# An antibody Fv against a DUF3168 protein

The starting Fv sat across a helix and neighbouring strands and loops of its target, a DUF3168 domain-containing protein from Betaproteobacteria. All structures and binding outcomes here came from computation, not measurement.

Target: MIQQDLFAALAGVAGGRVYPNVAPNNVQKPYVVYARVSSAPENTLADGAPIENTRLQVDCFDITYAAAVALAETVKAAMKSSAITHVLLLEQDQFEPEALLHRVILDFSIWN

Starting design: VH: QVQLVQSGAELKKPGASVKLSCKASGYNFTDDVASWVKQATGQGLEWIGEIVFTNGFAYYNEKFKGRATLTADKSTSTAYMELRSLRSEDSAVYFCARLDYEDAFWIWGTGTTVTVSS VL: DIQMTQSPSSLSASVGDRVTITCKASDHIFLFLAWYQQKPGQAPRLLISGASRLATGVPSRFSGSGTGKDYTLTISSLQPEDFATYYCQQNFKPPLTFGGGTKVEIK

The predicted pose of the binder on its target:
């Protein structure tokens, strides 16, 4: 299942502080949040079996800008060494002023 | 008591290089970031750059890029800053600071004085 | 680069006075601002992070406020140990620039 594969691929990132959809209140920094943005079936002519395309957003949070960027690099490396077929579509710098956190958004396209 | 131990004072000639160290003493940082700041005598504070220990990622003030190199050794909890092609205006106190993730504040070293003279 | 303009550059005050120091950023920094105190021969000491969050062990007479580009450090009743130089620093976007400093002197 794609959710188990994603969790396994990212399990060592940010000291294991990797959460689906939302992080706990008062989470220790750094941390990562991931969410499935969309999922669409894609049929192939080769065998007629559906291949599902999933859009995955991974948010990397840290106290400094440089540390958030470094965390995003660690996530990209973890995805690259995993068995998950993927492409990075977007990397975007953001911030959370109320939490005083820097945020880097990674948008992946995944096929399973 | 947590302290940052910075390397000793340096006297250098123009054109030389210097490598400064900053070691955390009496404490282990597991996720760590080191920042370097310059202060010339009677002057304000100038940010040099920042290094992230987990993967060695460094971010530089453009003013120092090309002459400064930041490195880190996780096994000894030590950050390094090398400054090449020294000039007299590089004479300053160089501070390191390490991020305390629990309280989200910087722990500062006592600084290393670098003097560049003929 | 985001420039930090700090004012005044120096001031003279008496024990018990209310002191106000301002810092203006050349662009929005969204509360990513710190205030530091520095005494001669010492490293800077963090007073305030996130524009208004008092650091551990800092007396409550220190307070910070502001939003957008304009930020203020206030000392509500100046004490003898508060005579020092104060710096703001933006930590929103590298390079993480400092203000020029404000030297607070005894009158």
């Amino acid at each position: 299942m794609i959710q188990q594969d994603l969790f396994a691929a990212l399990a060592g990132v940010a000291g294991g502080r990797v959460y689906p959809n939302v992080a706990p209140n008062n989470v220790q920094k750094p941390y990562v949040v991931y969410a499935r943005v969309s999922s669409a079936p894609e049929n192939t002519l080769a065998d007629g079996a559906p291949i599902e395309n999933t859009r995955l957003q991974v948010d990397c949070f840290d106290i400094t800008y440089a540390a958030a960027v470094a965390l995003a690099e660690t996530v990209k490396a973890a995805m690259k060494s995993s068995a998950i077929t993927h492409v990075l579509l977007l990397e975007q710098d953001q911030f959370e002023p109320e939490a005083l956190l820097h945020r880097v958004i990674l948008d992946f396209s995944i096929w399973n | 008591q947590v302290q940052l131990v910075q390397s000793g004072a340096e006297l250098k000639k123009p054109g030389a290089s210097v490598k400064l160290s900053c070691k955390a003493s009496g404490y282990n940082f597991t996720d760590d970031v080191a920042s370097w700041v310059k202060q010339a005598t009677g002057q304000g504070l100038e940010w040099i750059g920042e290094i992230v220990f987990t993967n060695g990622f460094a971010y530089y003030n453009e003013k120092f890029k090309g002459r400064a190199t930041l490195t880190a050794d996780k096994s000894t909890s030590t950050a390094y800053m090398e400054l090449r092609s020294l000039r007299s205006e590089d004479s300053a106190v160089y501070f390191c600071a390490r991020l305390d993730y629990e309280d989200a504040f910087w722990i500062w070293g006592t600084g290393t004085t670098v003097t560049v003279s003929s | 680069d985001i420039q930090m303009t700090q004012s005044p550059s120096s001031l003279s005050a008496s024990v018990g006075d209310r002191v106000t120091i301002t810092c203006k950023a050349s662009d929005h920094i969204f509360l990513f601002l710190a205030w530091y105190q520095q005494k001669p021969g010492q490293a800077p000491r963090l007073l305030i992070s996130g524009a208004s969050r008092l650091a551990t062990g800092v007396p409550s007479r220190f307070s910070g406020s502001g939003t957008g580009k304009d930020y203020t450090l206030t000392i509500s009743s100046l004490q003898p140990e508060d005579f020092a130089t104060y710096y703001c620093q933006q930590n929103f976007k590298p390079p993480l620039t400092f203000g020029g400093g404000t030297k607070v002197e005894i009158k």

Binder residues carry H: or L: and are numbered sequentially along each chain; target residues have no prefix. CDR-H2 lay along the helix from Y65 to A70, H:Y101 sat against K29, P30, D62 and I63, and H:D31 formed a salt bridge with R17. The light chain gathered around F95, with L:F32 also reaching L100, L101 and H102.

## The helix and the D62 patch

Round 1 made H:N55→E/H:F57→L/L:F30→N/L:F92→K, which the model predicted would decrease binding. H:E55 traded a hydrogen bond to the A70 backbone for one to T74, and L:R53 lost its bond to the E98 backbone. The other new side chains kept their partners, but polar residues probably covered F95 less well than phenylalanines. The start remained the incumbent.

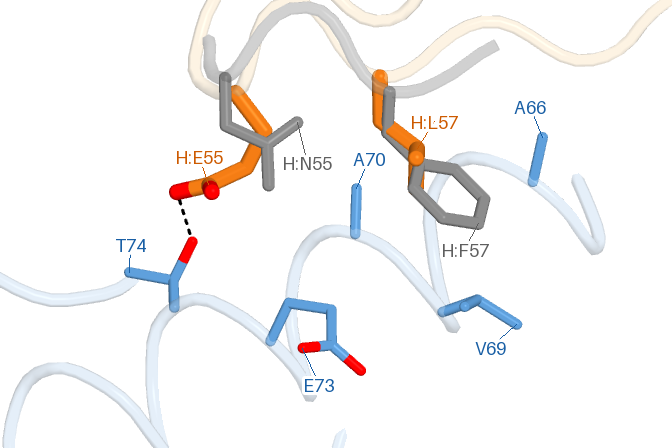
H:N55→E/H:F57→L beside A66, V69, A70, E73 and T74, with old side chains gray, new ones orange and target residues blue. These views use one predicted model apiece and draw its polar contacts as dashes; the description keeps to bonds found in a majority of the models.

For round 2, H:T54→S/H:Y101→R/H:A104→N/L:F92→L, the computed change in binding was an increase. H:R101 exchanged the tyrosine's broad packing for a salt bridge with D62, H:N104 settled against I63, and L:L92 still covered F95. H:S54 made no lasting contact. Charge pairing may have helped, though no replacement was isolated. This became the incumbent.

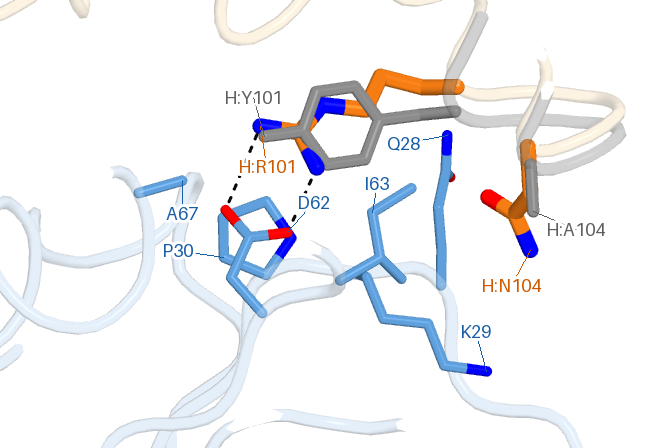
H:Y101→R/H:A104→N with Q28, K29, P30, D62, I63 and A67.

Round 3, H:F57→L/H:R101→D/L:F32→M/L:P94→I, greatly weakened predicted binding. The model could not place the variant reliably, so its contacts were unknown. Aspartate would put like charge beside D62, and the other replacements removed rings from the helix and the F95 patch.

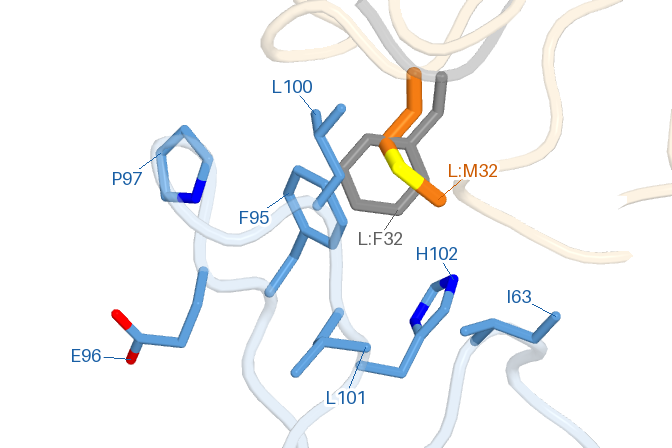
L:F32→M with I63, F95, E96, P97 and L100 to H102.

## The strands around F95

After H:N104→F/L:F32→N/L:R53→L/L:L92→Y in round 4, the binder was expected to bind far more loosely. L:N32 kept F95 but lost L100, L101 and H102, and L:L53 only grazed L100, where arginine had rested. The new aromatics merely retained I63 and F95. I suspect the lost coverage of the strand mattered most.

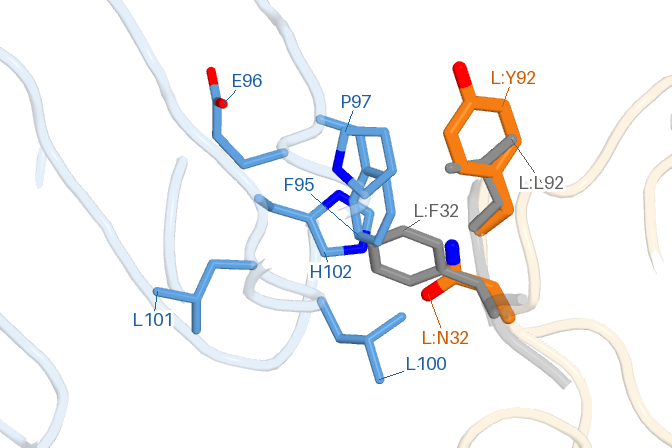
L:F32→N/L:L92→Y with F95 to P97 and L100 to H102.

With round 5's H:E50→Y/H:R101→E/L:F30→W/L:F32→W, modelled binding was sharply reduced, and no dependable pose emerged. The glutamate that hydrogen-bonded to T64 was gone, and an acid replaced D62's partner. The tryptophans may also have crowded F95.

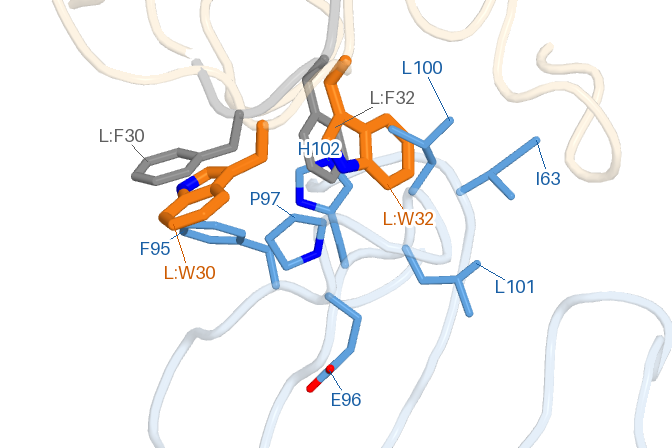
L:F32→W/L:F30→W laid onto the incumbent's pose, with I63, F95 to P97 and L100 to H102.

## The charged contacts and the L100 edge

Given H:D31→N/H:Y59→S/H:R101→F/L:G50→S in round 6, the predicted hold loosened greatly. The placement was again uncertain, but neither the R17 nor the D62 salt bridge could survive these neutral side chains. Serine also offered little to Y65 and A66, which H:Y59 had covered.

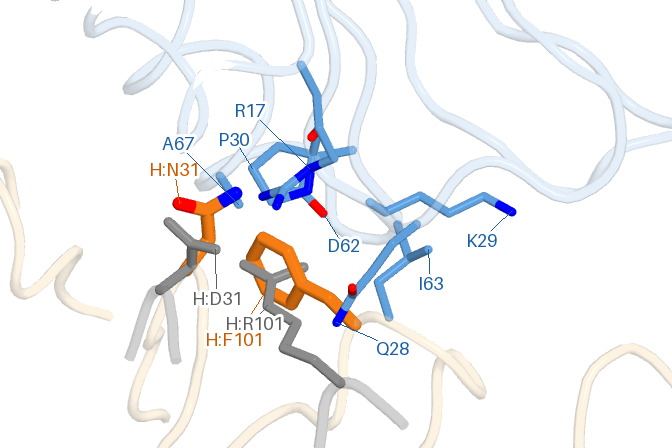
H:D31→N/H:R101→F laid onto the incumbent's pose, with R17, Q28 to P30, D62, I63 and A67.

Round 7 brought H:D31→L/H:N104→K/L:F32→I/L:G50→L and, according to the model, a large decrease in binding, without a trustworthy pose. Leucine could not pair with R17, and branched isoleucine probably could not reproduce the flat ring between F95 and H102.

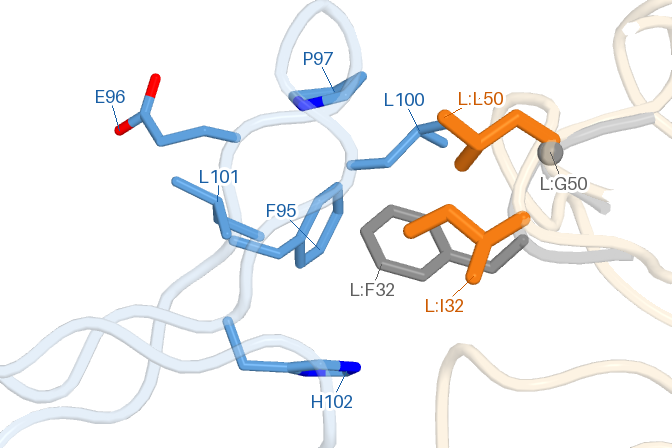
L:F32→I/L:G50→L laid onto the incumbent's pose, with F95 to P97 and L100 to H102.

For round 8, L:F30→L/L:L31→Y/L:G50→Q/L:N91→Y, the calculation gave a steep fall in binding. L:L30 lost P97, yet L:Y31 and L:Q50 turned glancing contacts with L100 into real packing. L:Y91 kept its backbone hydrogen bond to H102, and L:L92 added one. These contacts did not explain so large a loss.

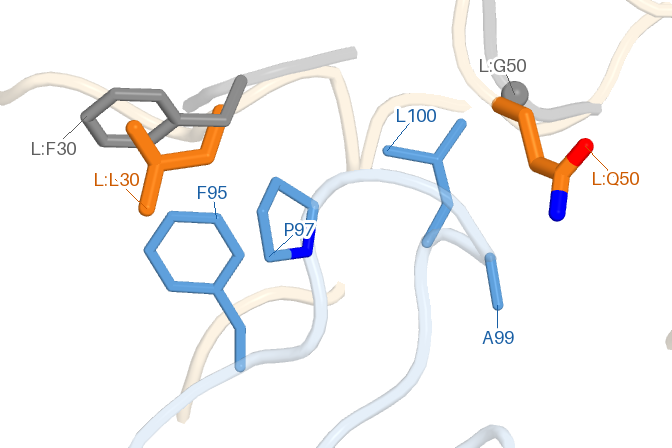
L:F30→L/L:G50→Q with F95, P97, A99 and L100.

## CDR-H3 and the P97 corner

In round 9, H:V52→F/H:R101→Q/L:F30→W/L:L92→M weakened predicted binding. H:Q101 left D62 for Q28 and K29, hydrogen-bonding to the latter. H:F52 added A66, but H:F57 lost it, and H:N55 gave up its bonds to A70 and T74. L:W30 lost P97, while L:M92 kept F95 and bonded to H102 through its backbone. The new contacts apparently did not repay the old.

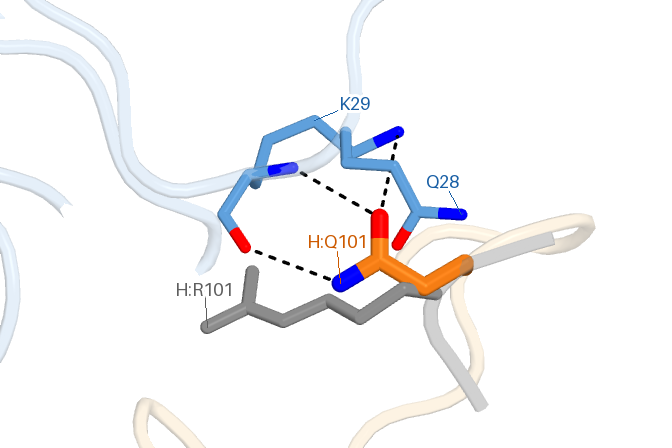
H:R101→Q with Q28 and K29, the incumbent laid onto the new pose.

After round 10's H:G56→D/H:N104→S/L:F30→Y/L:N91→E, the model expected tighter binding. L:Y30 preserved the ring against F95 and P97, and L:E91 kept the bond to H102, which used the binder's backbone. H:S104 drew back from I63, and H:D56 had no steady partner. Meanwhile H:R101 added packing against P30 and I63, and L:R53 regained the E98 backbone, so the benefit may have been indirect. This became the incumbent.

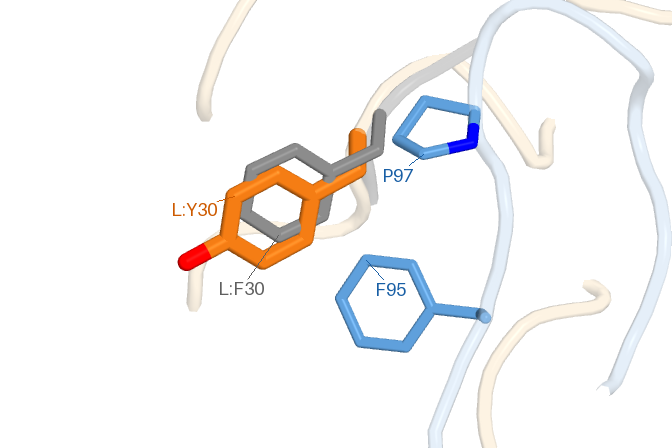
L:F30→Y with F95 and P97.

With H:A58→T/H:D100→L/H:R101→Y/H:F105→E in round 11, computed binding improved. The restored tyrosine spread over K29, P30, D62 and I63, hydrogen-bonding to D62 in place of the salt bridge, while L:R53 let go of E98 and L100. The other replacements made no lasting target contact but might have altered loop shape, so tyrosine alone could not be credited. All were carried forward as the incumbent.

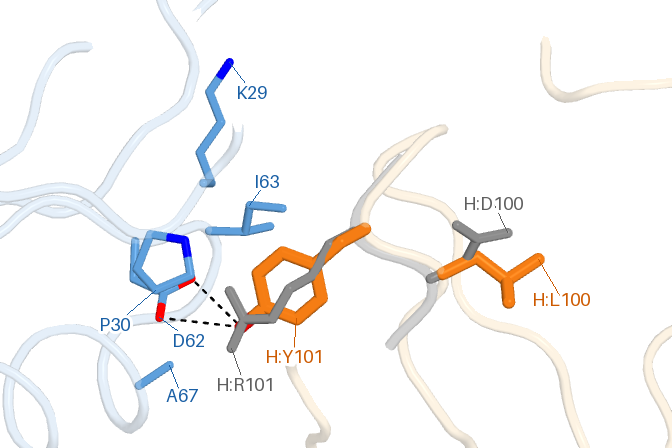
H:R101→Y/H:D100→L with K29, P30, D62, I63 and A67.

Once round 12 introduced H:T30→V/H:L99→R/H:Y101→D/L:F32→R, the modelled grip slackened drastically, leaving no reliable pose. H:T30 had made no steady contact, but the others had packed against I63 or the F95 patch. Charges there would probably be costly to bury, especially an acid near D62.

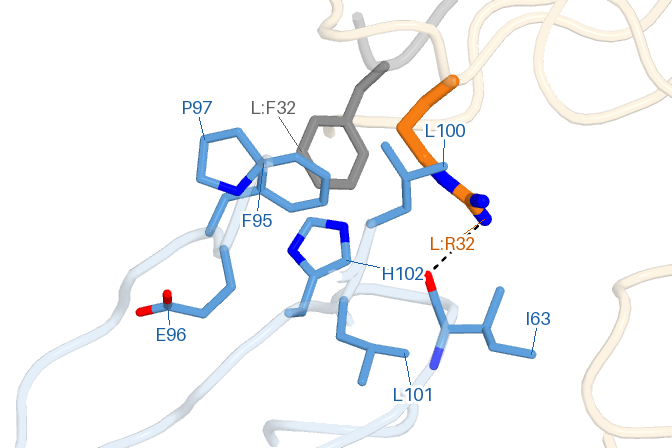
L:F32→R with I63, F95 to P97 and L100 to H102.

## The helix face and the light-chain rings

Round 13, H:F57→V/H:Y101→D/L:Y30→F/L:G50→F, was predicted to decrease binding greatly. H:F57 had spanned A66, V69, A70 and E73; valine reached only A70. H:D101 scarcely met I63, and H:D31 lost R17 and came near the like-charged D62. L:F30 slipped off F95, and although L:F50 gained P97 and L100, L:F32 lost L100. The pattern suggested a shifted binder.

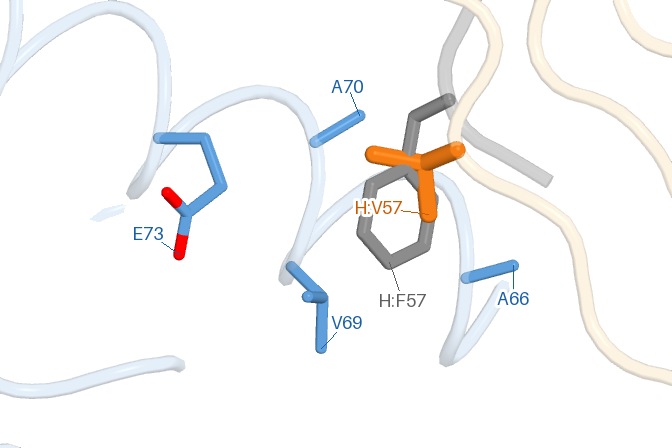
H:F57→V with A66, V69, A70 and E73.

For round 14, H:D56→G/H:F57→L/L:Y30→I/L:L92→F, the computed change was a decrease. H:L57 held V69 and A70 but not A66 or E73, and H:N55 lost its bond to T74. L:I30 and L:F92 kept their predecessors' partners, and H:G56, like the aspartate, had none. Thinner coverage of the helix was a plausible cause.

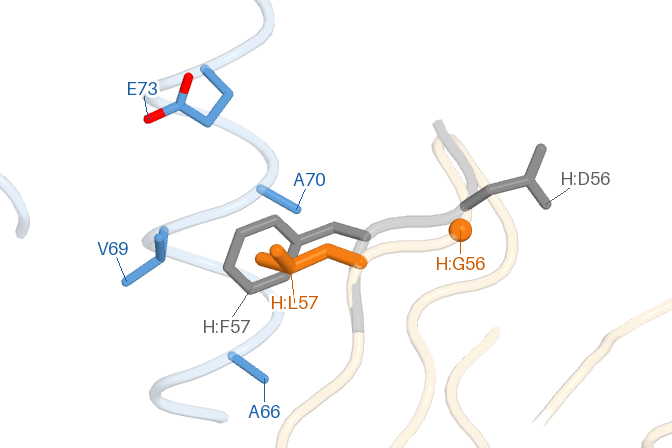
H:F57→L/H:D56→G with A66, V69, A70 and E73.

In round 15, H:V52→S/H:Y101→S/L:F32→D/L:E91→N greatly weakened modelled binding. H:S52 lost A67 and A70, H:N55 lost its hydrogen bonds to the helix, and H:S101 kept only I63. L:D32 retained F95 and hydrogen-bonded to H102 but abandoned L100 and L101; L:N91 preserved its backbone bond. Small polar groups seemed poor substitutes for this packing.

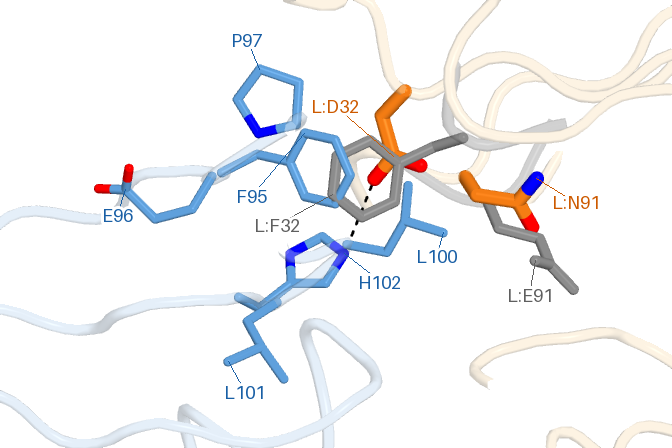
L:F32→D/L:E91→N with F95 to P97 and L100 to H102.

## What this target wants

The round 11 design was best overall, with a confidently modelled interface and predicted binding far better than the start's. It carried H:T54→S/H:G56→D/H:A58→T/H:D100→L/H:A104→S/H:F105→E and L:F30→Y/L:N91→E/L:F92→L.

Final design: VH: QVQLVQSGAELKKPGASVKLSCKASGYNFTDDVASWVKQATGQGLEWIGEIVFSNDFTYYNEKFKGRATLTADKSTSTAYMELRSLRSEDSAVYFCARLLYEDSEWIWGTGTTVTVSS VL: DIQMTQSPSSLSASVGDRVTITCKASDHIYLFLAWYQQKPGQAPRLLISGASRLATGVPSRFSGSGTGKDYTLTISSLQPEDFATYYCQQELKPPLTFGGGTKVEIK

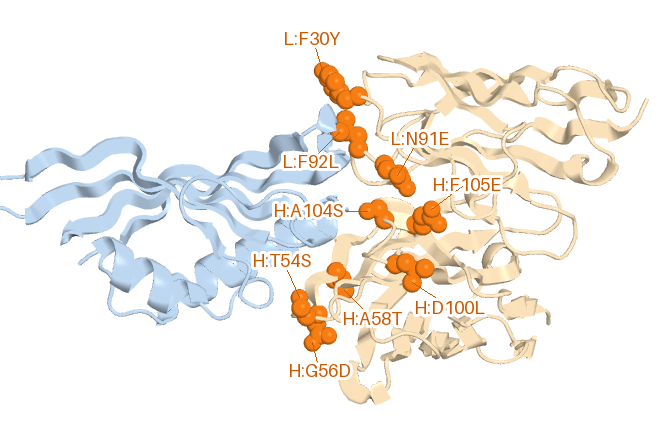
The whole final complex, target pale blue and binder pale orange, with side chains that differ from the start as orange spheres.

Because replacements came in groups, these preferences are inferences. The predictions favored phenylalanine at L:32, spanning F95 and L100 to H102; every variant that changed it fared far worse. Around it they favored tyrosine or phenylalanine at L:30 and leucine at L:92. At H:101 they favored tyrosine or arginine, each able to pack against P30 and I63 while donating a hydrogen bond to D62.

Along the helix, the best design kept the broad ring of H:F57, compact H:V52, and hydrogen bonds from H:N55 to A70 and T74. It also kept H:E50 against T64 and H:D31 paired with R17. The predictions argued against acids at H:101, smaller side chains at H:57, and any of the side chains tried in place of L:G50, even those that added contact with L100.